# Substitutions in a minibinder against Alteromonas cytochrome c

Target, cytochrome c from Alteromonas: MIAALCLVLLSGLAQAADTRMAIDLNEEQKGFVLGHMRDMLEALTDAQQLLLAGDRDELQSRITRLQSHEQASRPKGMGQQIPPAFRAMAQSMRPHWQAIKNPATPESEVRQHMVDLMRVCNACHRTFAVQ

Starting minibinder: PSPEELELMRAMRNVQRNIADAKRDGGDSEEAQAAIRMLRIAYRELKKALEAYKAGNGPSDDDDDASLFMDQ

In silico complex, binder last:
């Protein structure tokens, strides 16, 4: 009776358990990934404002600065530490960033790419847990 | 299959399990359907990556010098 009640309680707690795939990074690598995700959100916010203003040249420059910052801040060995599944999700963002950056991309397509980019962000956050 | 292919297959199975769990636990609720939509996006990208690896076009060691999230 008491043991059965404890099993039911433990089963309830297990139902709340995180089922995302863990990604093990050292502190420097974790700081980079989390920091760059913040930087991407800020850049996407700026990009929406610049698109609304019609300033496609500054939009391109803003995304270029984000790209340069990622490369300058990435710890050595990140690529080998990142599992193939996480890498695939991260790399799927690349064509969206390229289309948003390109001044020739029609505004309606830029807006769709911004939506699709955010969908990849949310999909990745529901699949992996950086630890 | 290569170690990379095996890892991708394992990730795809985990995503499918999480989709099934969301359907079972949340049914037709908007919260469950939103989760399922995002997990299906993840499944699609993982499948594309798996097919690239099988064709010999998977990411190479050169990715250590390239941006992880963005092209240069």
């Amino acid at each position: 009776m008491i043991a059965a009640l404890c099993l039911v309680l433990l089963s309830g707690l297990a139902q709340a358990a995180d089922t995302r795939m863990a990604i093990d990074l050292n502190e420097e690598q974790k700081g980079f990934v989390l920091g760059h995700m913040r930087d991407m959100l800020e850049a996407l916010t700026d990009a929406q404002q610049l698109l609304l203003a019609g300033d496609r040249d500054e939009l391109q420059s803003r995304i270029t600065r984000l790209q340069s910052h990622e490369q300058a801040s990435r710890p050595k060995g990140m690529g080998q530490q990142i599992p193939p599944a996480f890498r695939a999700m991260a790399q799927s963002m690349r064509p969206h960033w390229q289309a948003i950056k390109n001044p020739a991309t029609p505004e309606s397509e830029v807006r769709q790419h911004m939506v699709d980019l955010m969908r990849v962000c949310n999909a990745c956050h529901r699949t992996f847990a950086v630890q | 299959p290569s170690p990379e292919e095996l890892e991708l297959m394992r990730a795809m199975r985990n995503v499918q399990r999480n989709i099934a769990d969301a359907k079972r636990d949340g049914g037709d609720s908007e919260e469950a359907q939103a989760a399922i939509r995002m997990l299906r996006i993840a499944y699609r990208e993982l499948k594309k990556a798996l097919e690239a690896y099988k064709a010999g076009n998977g990411p190479s060691d050169d990715d250590d010098d390239a941006s992880l999230f963005m092209d240069q």

All structures and binding outcomes described here were predicted by computation, and none was measured in an experiment.

## Step 1: Arg10→Glu

Arg10, in the binder's first helix, only grazed the target's Met21. Reversing its charge was predicted to be harmless, though no help, and the starting design remained the running best. Glu10 made no lasting contact with the target, so the position probably lay too far out for its charge to matter.

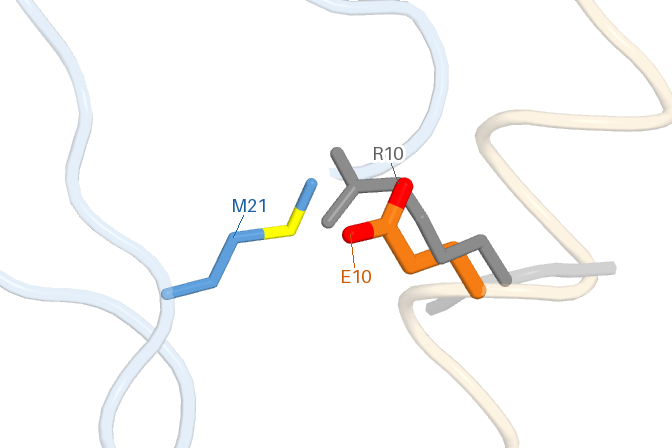
Arg10→Glu near the target's Met21, with the old side chain in gray, the new one in orange and target residues in blue. Each close-up shows one of several predicted models, with close polar atoms joined by dashes; only those that persist from model to model count as bonds in the text.

## Step 2: Leu8→Phe

Leu8, also in the first helix, rested against the target's Pro84 and Ala85. Phenylalanine brought a large predicted loss and was discarded. The variant could not be placed reliably on the target, leaving its contacts unknown. A rigid aromatic ring may have been too bulky for a spot that leucine fitted closely.

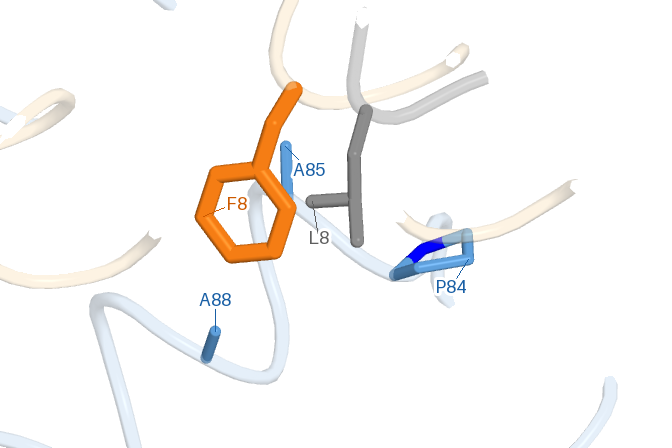
Leu8→Phe with the target's Pro84, Ala85 and Ala88.

## Step 3: Asp71→Glu

In the binder's C-terminal loop, Asp71 formed a salt bridge with the target's Arg94, a hydrogen bond to Gln98 and a backbone hydrogen bond to Gln67. Lengthening it to glutamate left the modelled interaction about as strong, and aspartate stayed. Glu71 kept only the backbone bond, which suggested that the side-chain contacts contributed little.

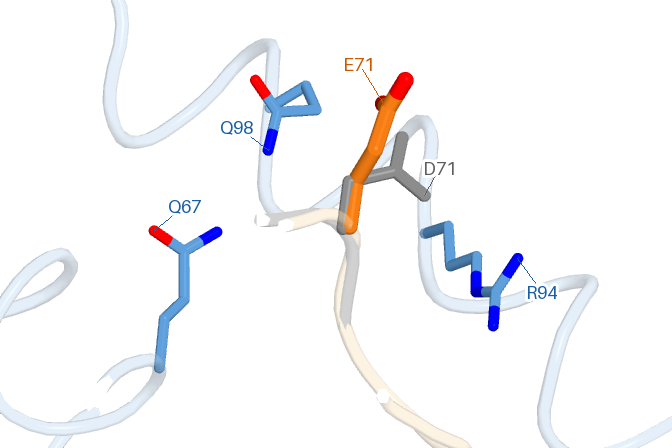
Asp71→Glu with the target's Gln67, Arg94 and Gln98.

## Step 4: Leu68→Glu

Leu68, in the same loop, nestled among the target's Ile82, Arg87 and Ala90, its backbone hydrogen-bonded to the target's Glu70. With glutamate the modelled interaction got weaker, so leucine was retained. No dependable bound structure emerged. The likely cost was placing a charge, which prefers water, where a hydrocarbon side chain had fitted.

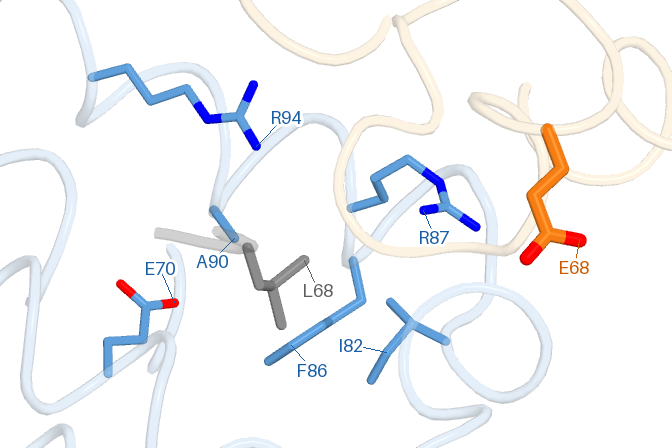
Leu68→Glu, with the variant laid onto the earlier design's pose, among target residues including Ile82, Arg87 and Ala90.

## Step 5: Ile41→Trp

Ile41, in the binder's second helix, lay against the target's Arg119 and Ala123. Tryptophan was predicted to be harmful and was not kept. It touched the target's Met89, Val120 and Ala123 but left Arg119. Elsewhere, binder Glu45 lost contact with target Met89, while binder Pro59 reached target Gln91. The large ring may have disturbed neighbouring packing by more than its own contacts repaid.

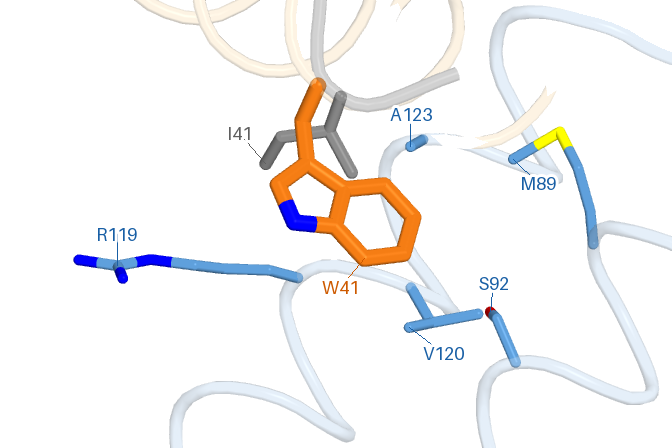
Ile41→Trp with the target's Met89, Ser92, Arg119, Val120 and Ala123.

## Step 6: Ala66→Ile

The binder's loop residue Ala66 hydrogen-bonded through its backbone to the target's Arg74. Isoleucine made no appreciable predicted difference and was set aside. It lost that bond and merely brushed the target's Arg74, Gln91 and Arg94, while binder Phe69 shifted from target Phe86 to Met93. These polar neighbours apparently offered no pocket for a larger hydrophobic group.

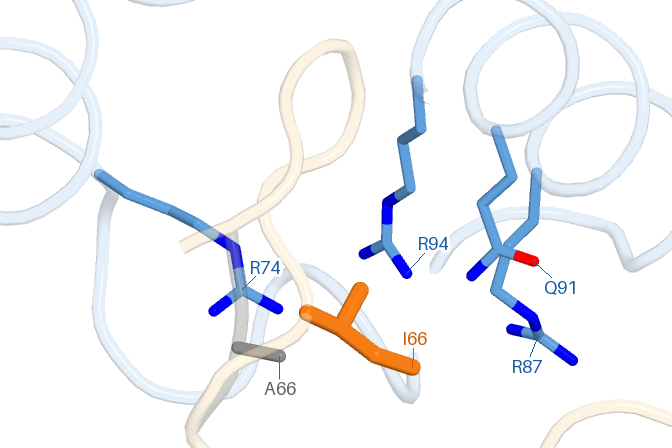
Ala66→Ile with the target's Arg74, Arg87, Gln91 and Arg94.

## Step 7: Ala42→Ser

Ala42, in the second helix, touched the target's Met89. Serine gave a predicted gain, and this variant became the running best. Ser42 kept the Met89 contact, settled against the target's Thr127, and hydrogen-bonded to both Thr127 and the backbone of Ala123. The hydroxyl probably helped because it found polar partners while adding very little bulk.

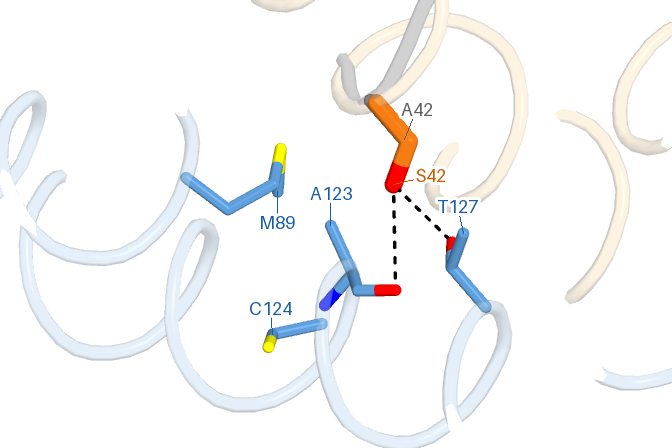
Ala42→Ser with the target's Met89, Ala123, Cys124 and Thr127.

## Step 8: Ala35→Val

Earlier in that helix, the binder's Ala35 leaned on the target's Arg126. The substitution to valine was predicted to be neutral and was not carried forward. Val35 met the same arginine and nothing else, so its extra methyl groups seemed to find little more surface to cover.

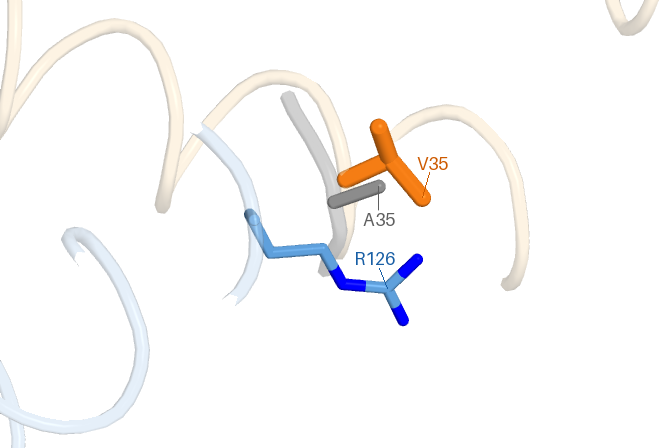
Ala35→Val beside the target's Arg126.

## Step 9: Met38→Asp

Met38, in the second helix, lay across the target's Asn122, Ala123 and Arg126. The modelled interaction got stronger with aspartate, which joined Ser42 in the running best. Asp38 held the same neighbours and added a salt bridge to Arg126. Charge pairing may have contributed, but so may replacing a long, flexible side chain with a more compact one.

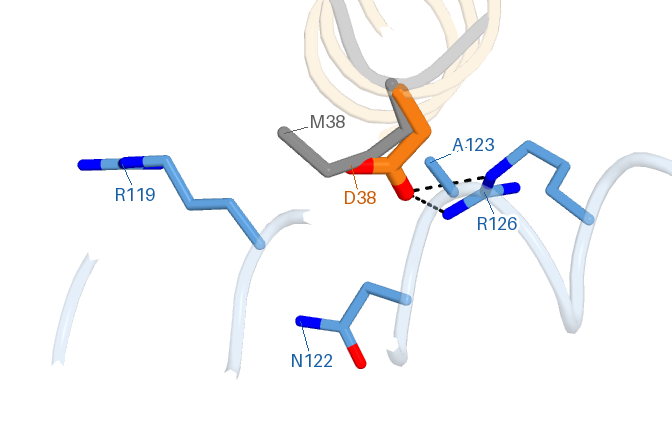
Met38→Asp with the target's Arg119, Asn122, Ala123 and Arg126.

## Step 10: Met70→Glu

The binder's loop residue Met70 contacted the target's Leu66, Gln67 and Trp97, and its backbone bonded to the target's Glu70. Glutamate produced neither a predicted gain nor a loss, and methionine stayed.

The new side chain packed only against Gln67 and sat near the like charge of target Glu70. Binder Phe69 and Asp71 lost backbone hydrogen bonds to the target, and Leu68 lost contact with target Ala90, although Phe69 reached target Phe32. The contacts did not explain why this was tolerated.

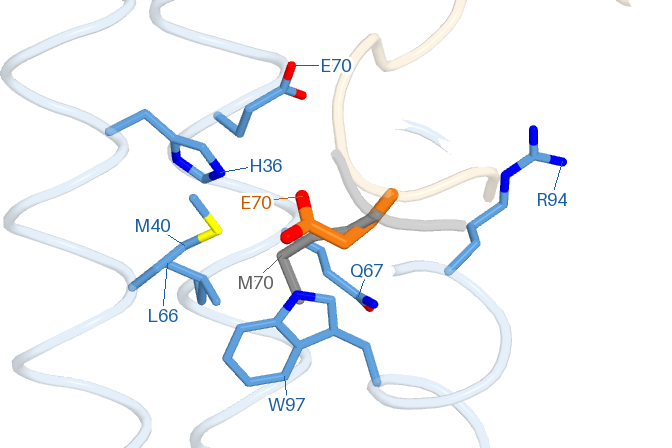
Binder Met70→Glu among target residues including Leu66, Gln67, Glu70 and Trp97.

## Step 11: Arg37→Val

Arg37, in the second helix, held its positive charge close to the target's Arg119. Predicted binding was much the same with valine, so the running best stood. Val37 removed the like-charge pairing but formed no persistent target contact. Any repulsion had probably been mild, since long, flexible arginines can turn away from each other.

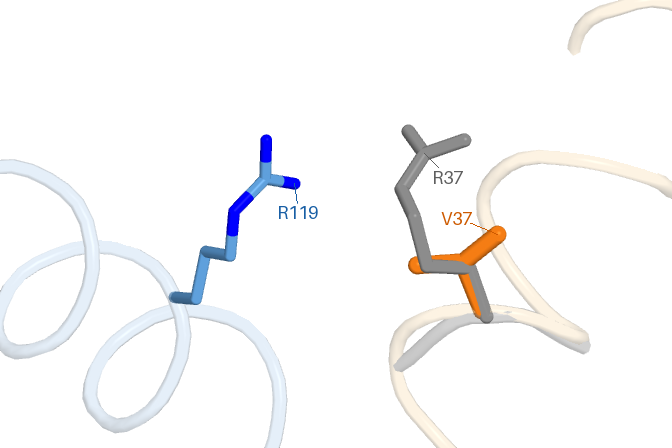
Arg37→Val near the target's Arg119.

## Step 12: Asp71→Glu alongside Asp38 and Ser42

In the running best, the loop's Asp71 touched the target's Arg94 and made a backbone hydrogen bond to Gln67. Glutamate was again predicted to be harmless without being helpful, and was not adopted. Glu71 only skimmed the target's Gln67, Arg94 and Gln98, further suggesting that little depended on this position near the chain's end.

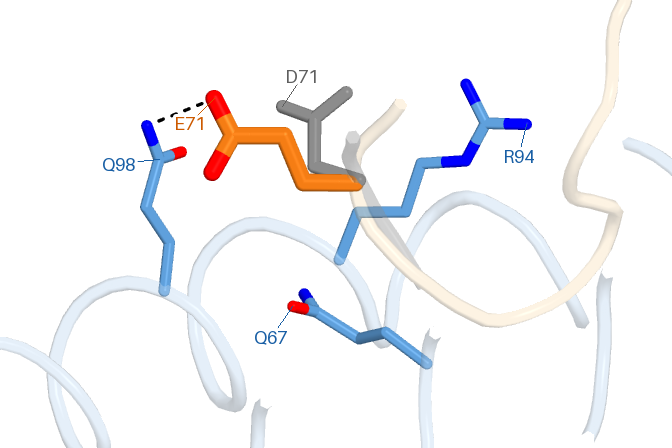
Asp71→Glu beside the target's Gln67, Arg94 and Gln98.

## Step 13: Glu7→Asn

Glu7, in the first helix, rested on the target's Pro84 and hydrogen-bonded to the backbone of Ala85. Asparagine was predicted to be helpful and entered the running best.

Asn7 preserved both interactions. Elsewhere, binder Asp64 gained a hydrogen bond to the backbone of target Gly77, and binder Asn14 lost contact with target Met21. A shorter, neutral side chain may have made the same bond at less cost in shedding water, though the contacts alone did not settle the cause.

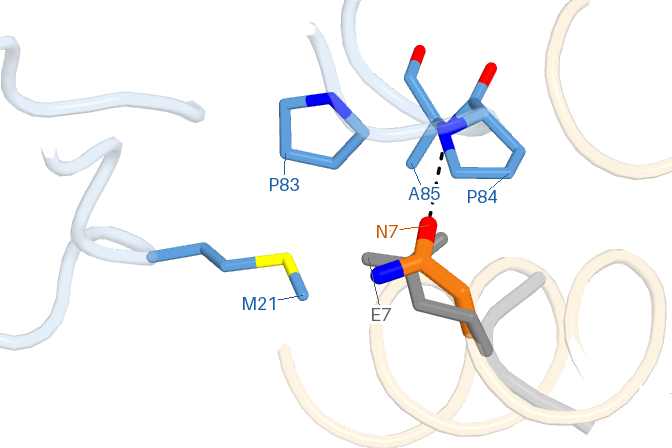
Glu7→Asn with the target's Met21, Pro83, Pro84 and Ala85.

## Step 14: Arg10→Gln

Arg10 of the first helix still made only glancing contact with the target's Met21. With glutamine the modelled interaction held level, and arginine was retained. Gln10 lay more fully against Met21, and binder Gln72 gained a hydrogen bond to target Gln71. As with glutamate earlier, the position appeared too peripheral to matter much.

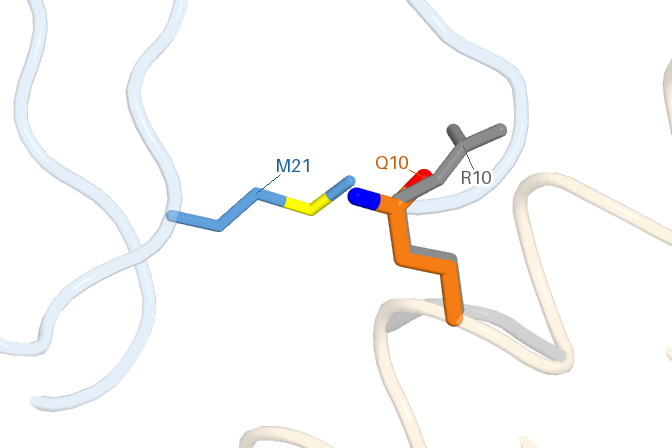
Arg10→Gln beside the target's Met21.

## Step 15: Ser67→Trp

The binder's loop residue Ser67 engaged the target's Arg94 through a backbone hydrogen bond. Tryptophan left predicted binding essentially unchanged and was not taken up. The bond survived, plausibly because it required no particular side chain. Binder Asn18 and Leu68 gained packing against target Thr19 and Met78, respectively, while binder Phe69 parted from target Phe86.

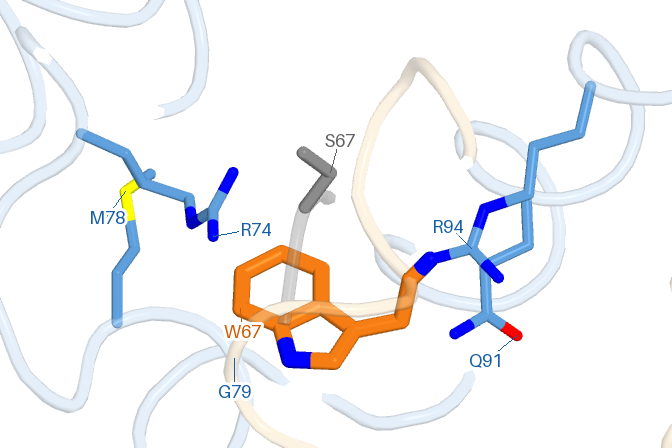
Ser67→Trp, with the old binder laid onto the new pose, near target residues including Arg74, Met78 and Arg94.

## Step 16: Asp38→Ile

Asp38, in the second helix, touched the target's Asn122 and Ala123 and was salt-bridged to Arg126. Isoleucine was predicted to do about as well, and aspartate stayed. Ile38 kept these neighbours without the salt bridge. Binder Ala35 lost contact with Arg126, and binder Phe69 moved from target Phe86 to Phe32. Charge therefore seemed dispensable here: hydrophobic packing may have compensated, or both residues may have benefited from being shorter than methionine.

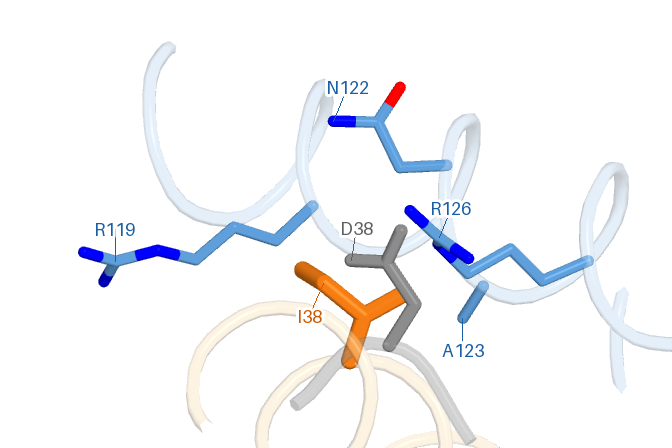
Asp38→Ile with the target's Arg119, Asn122, Ala123 and Arg126.

## The final design: Glu7→Asn, Met38→Asp and Ala42→Ser

The best design overall carried these three substitutions, which together gave a large predicted gain over the start, with a confidently modelled interface.

Final sequence: PSPEELNLMRAMRNVQRNIADAKRDGGDSEEAQAAIRDLRISYRELKKALEAYKAGNGPSDDDDDASLFMDQ

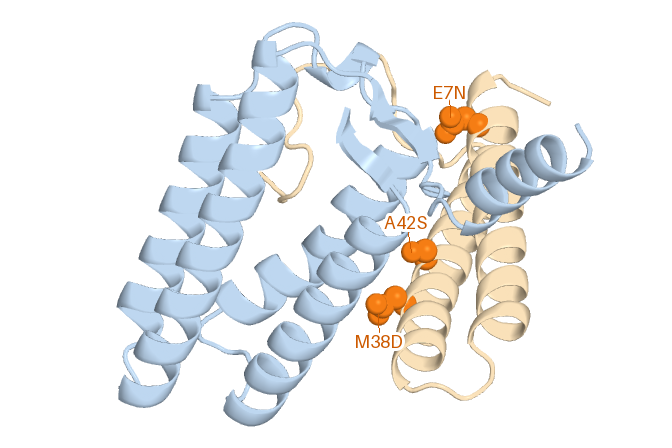
The whole final complex, with the target in pale blue, the binder in pale orange and side chains that differ from the start as orange spheres.

## What this target wants from a binder

The predictions favored an interface shared among two helices and the C-terminal loop. In the first helix, they favored leucine at position 8 against the target's Pro84 and Ala85, with a short, neutral hydrogen-bonding residue at 7. In the second, they favored a small hydroxyl at 42, within reach of target Ala123 and Thr127, and isoleucine over tryptophan at 41. Position 38, beside target Arg126, suited a compact side chain, either aspartate or isoleucine.

In the loop, the predictions favored hydrophobic Leu68 against the target's Ile82, Arg87 and Ala90. Neighbouring Phe69 also packed into the target but was never varied. Binder positions 10, 35, 37, 66, 67, 70 and 71 tolerated the substitutions tried, without predicted benefit. The changes to avoid, on these predictions, were bulky aromatic rings at 8 and 41 and a negative charge at 68.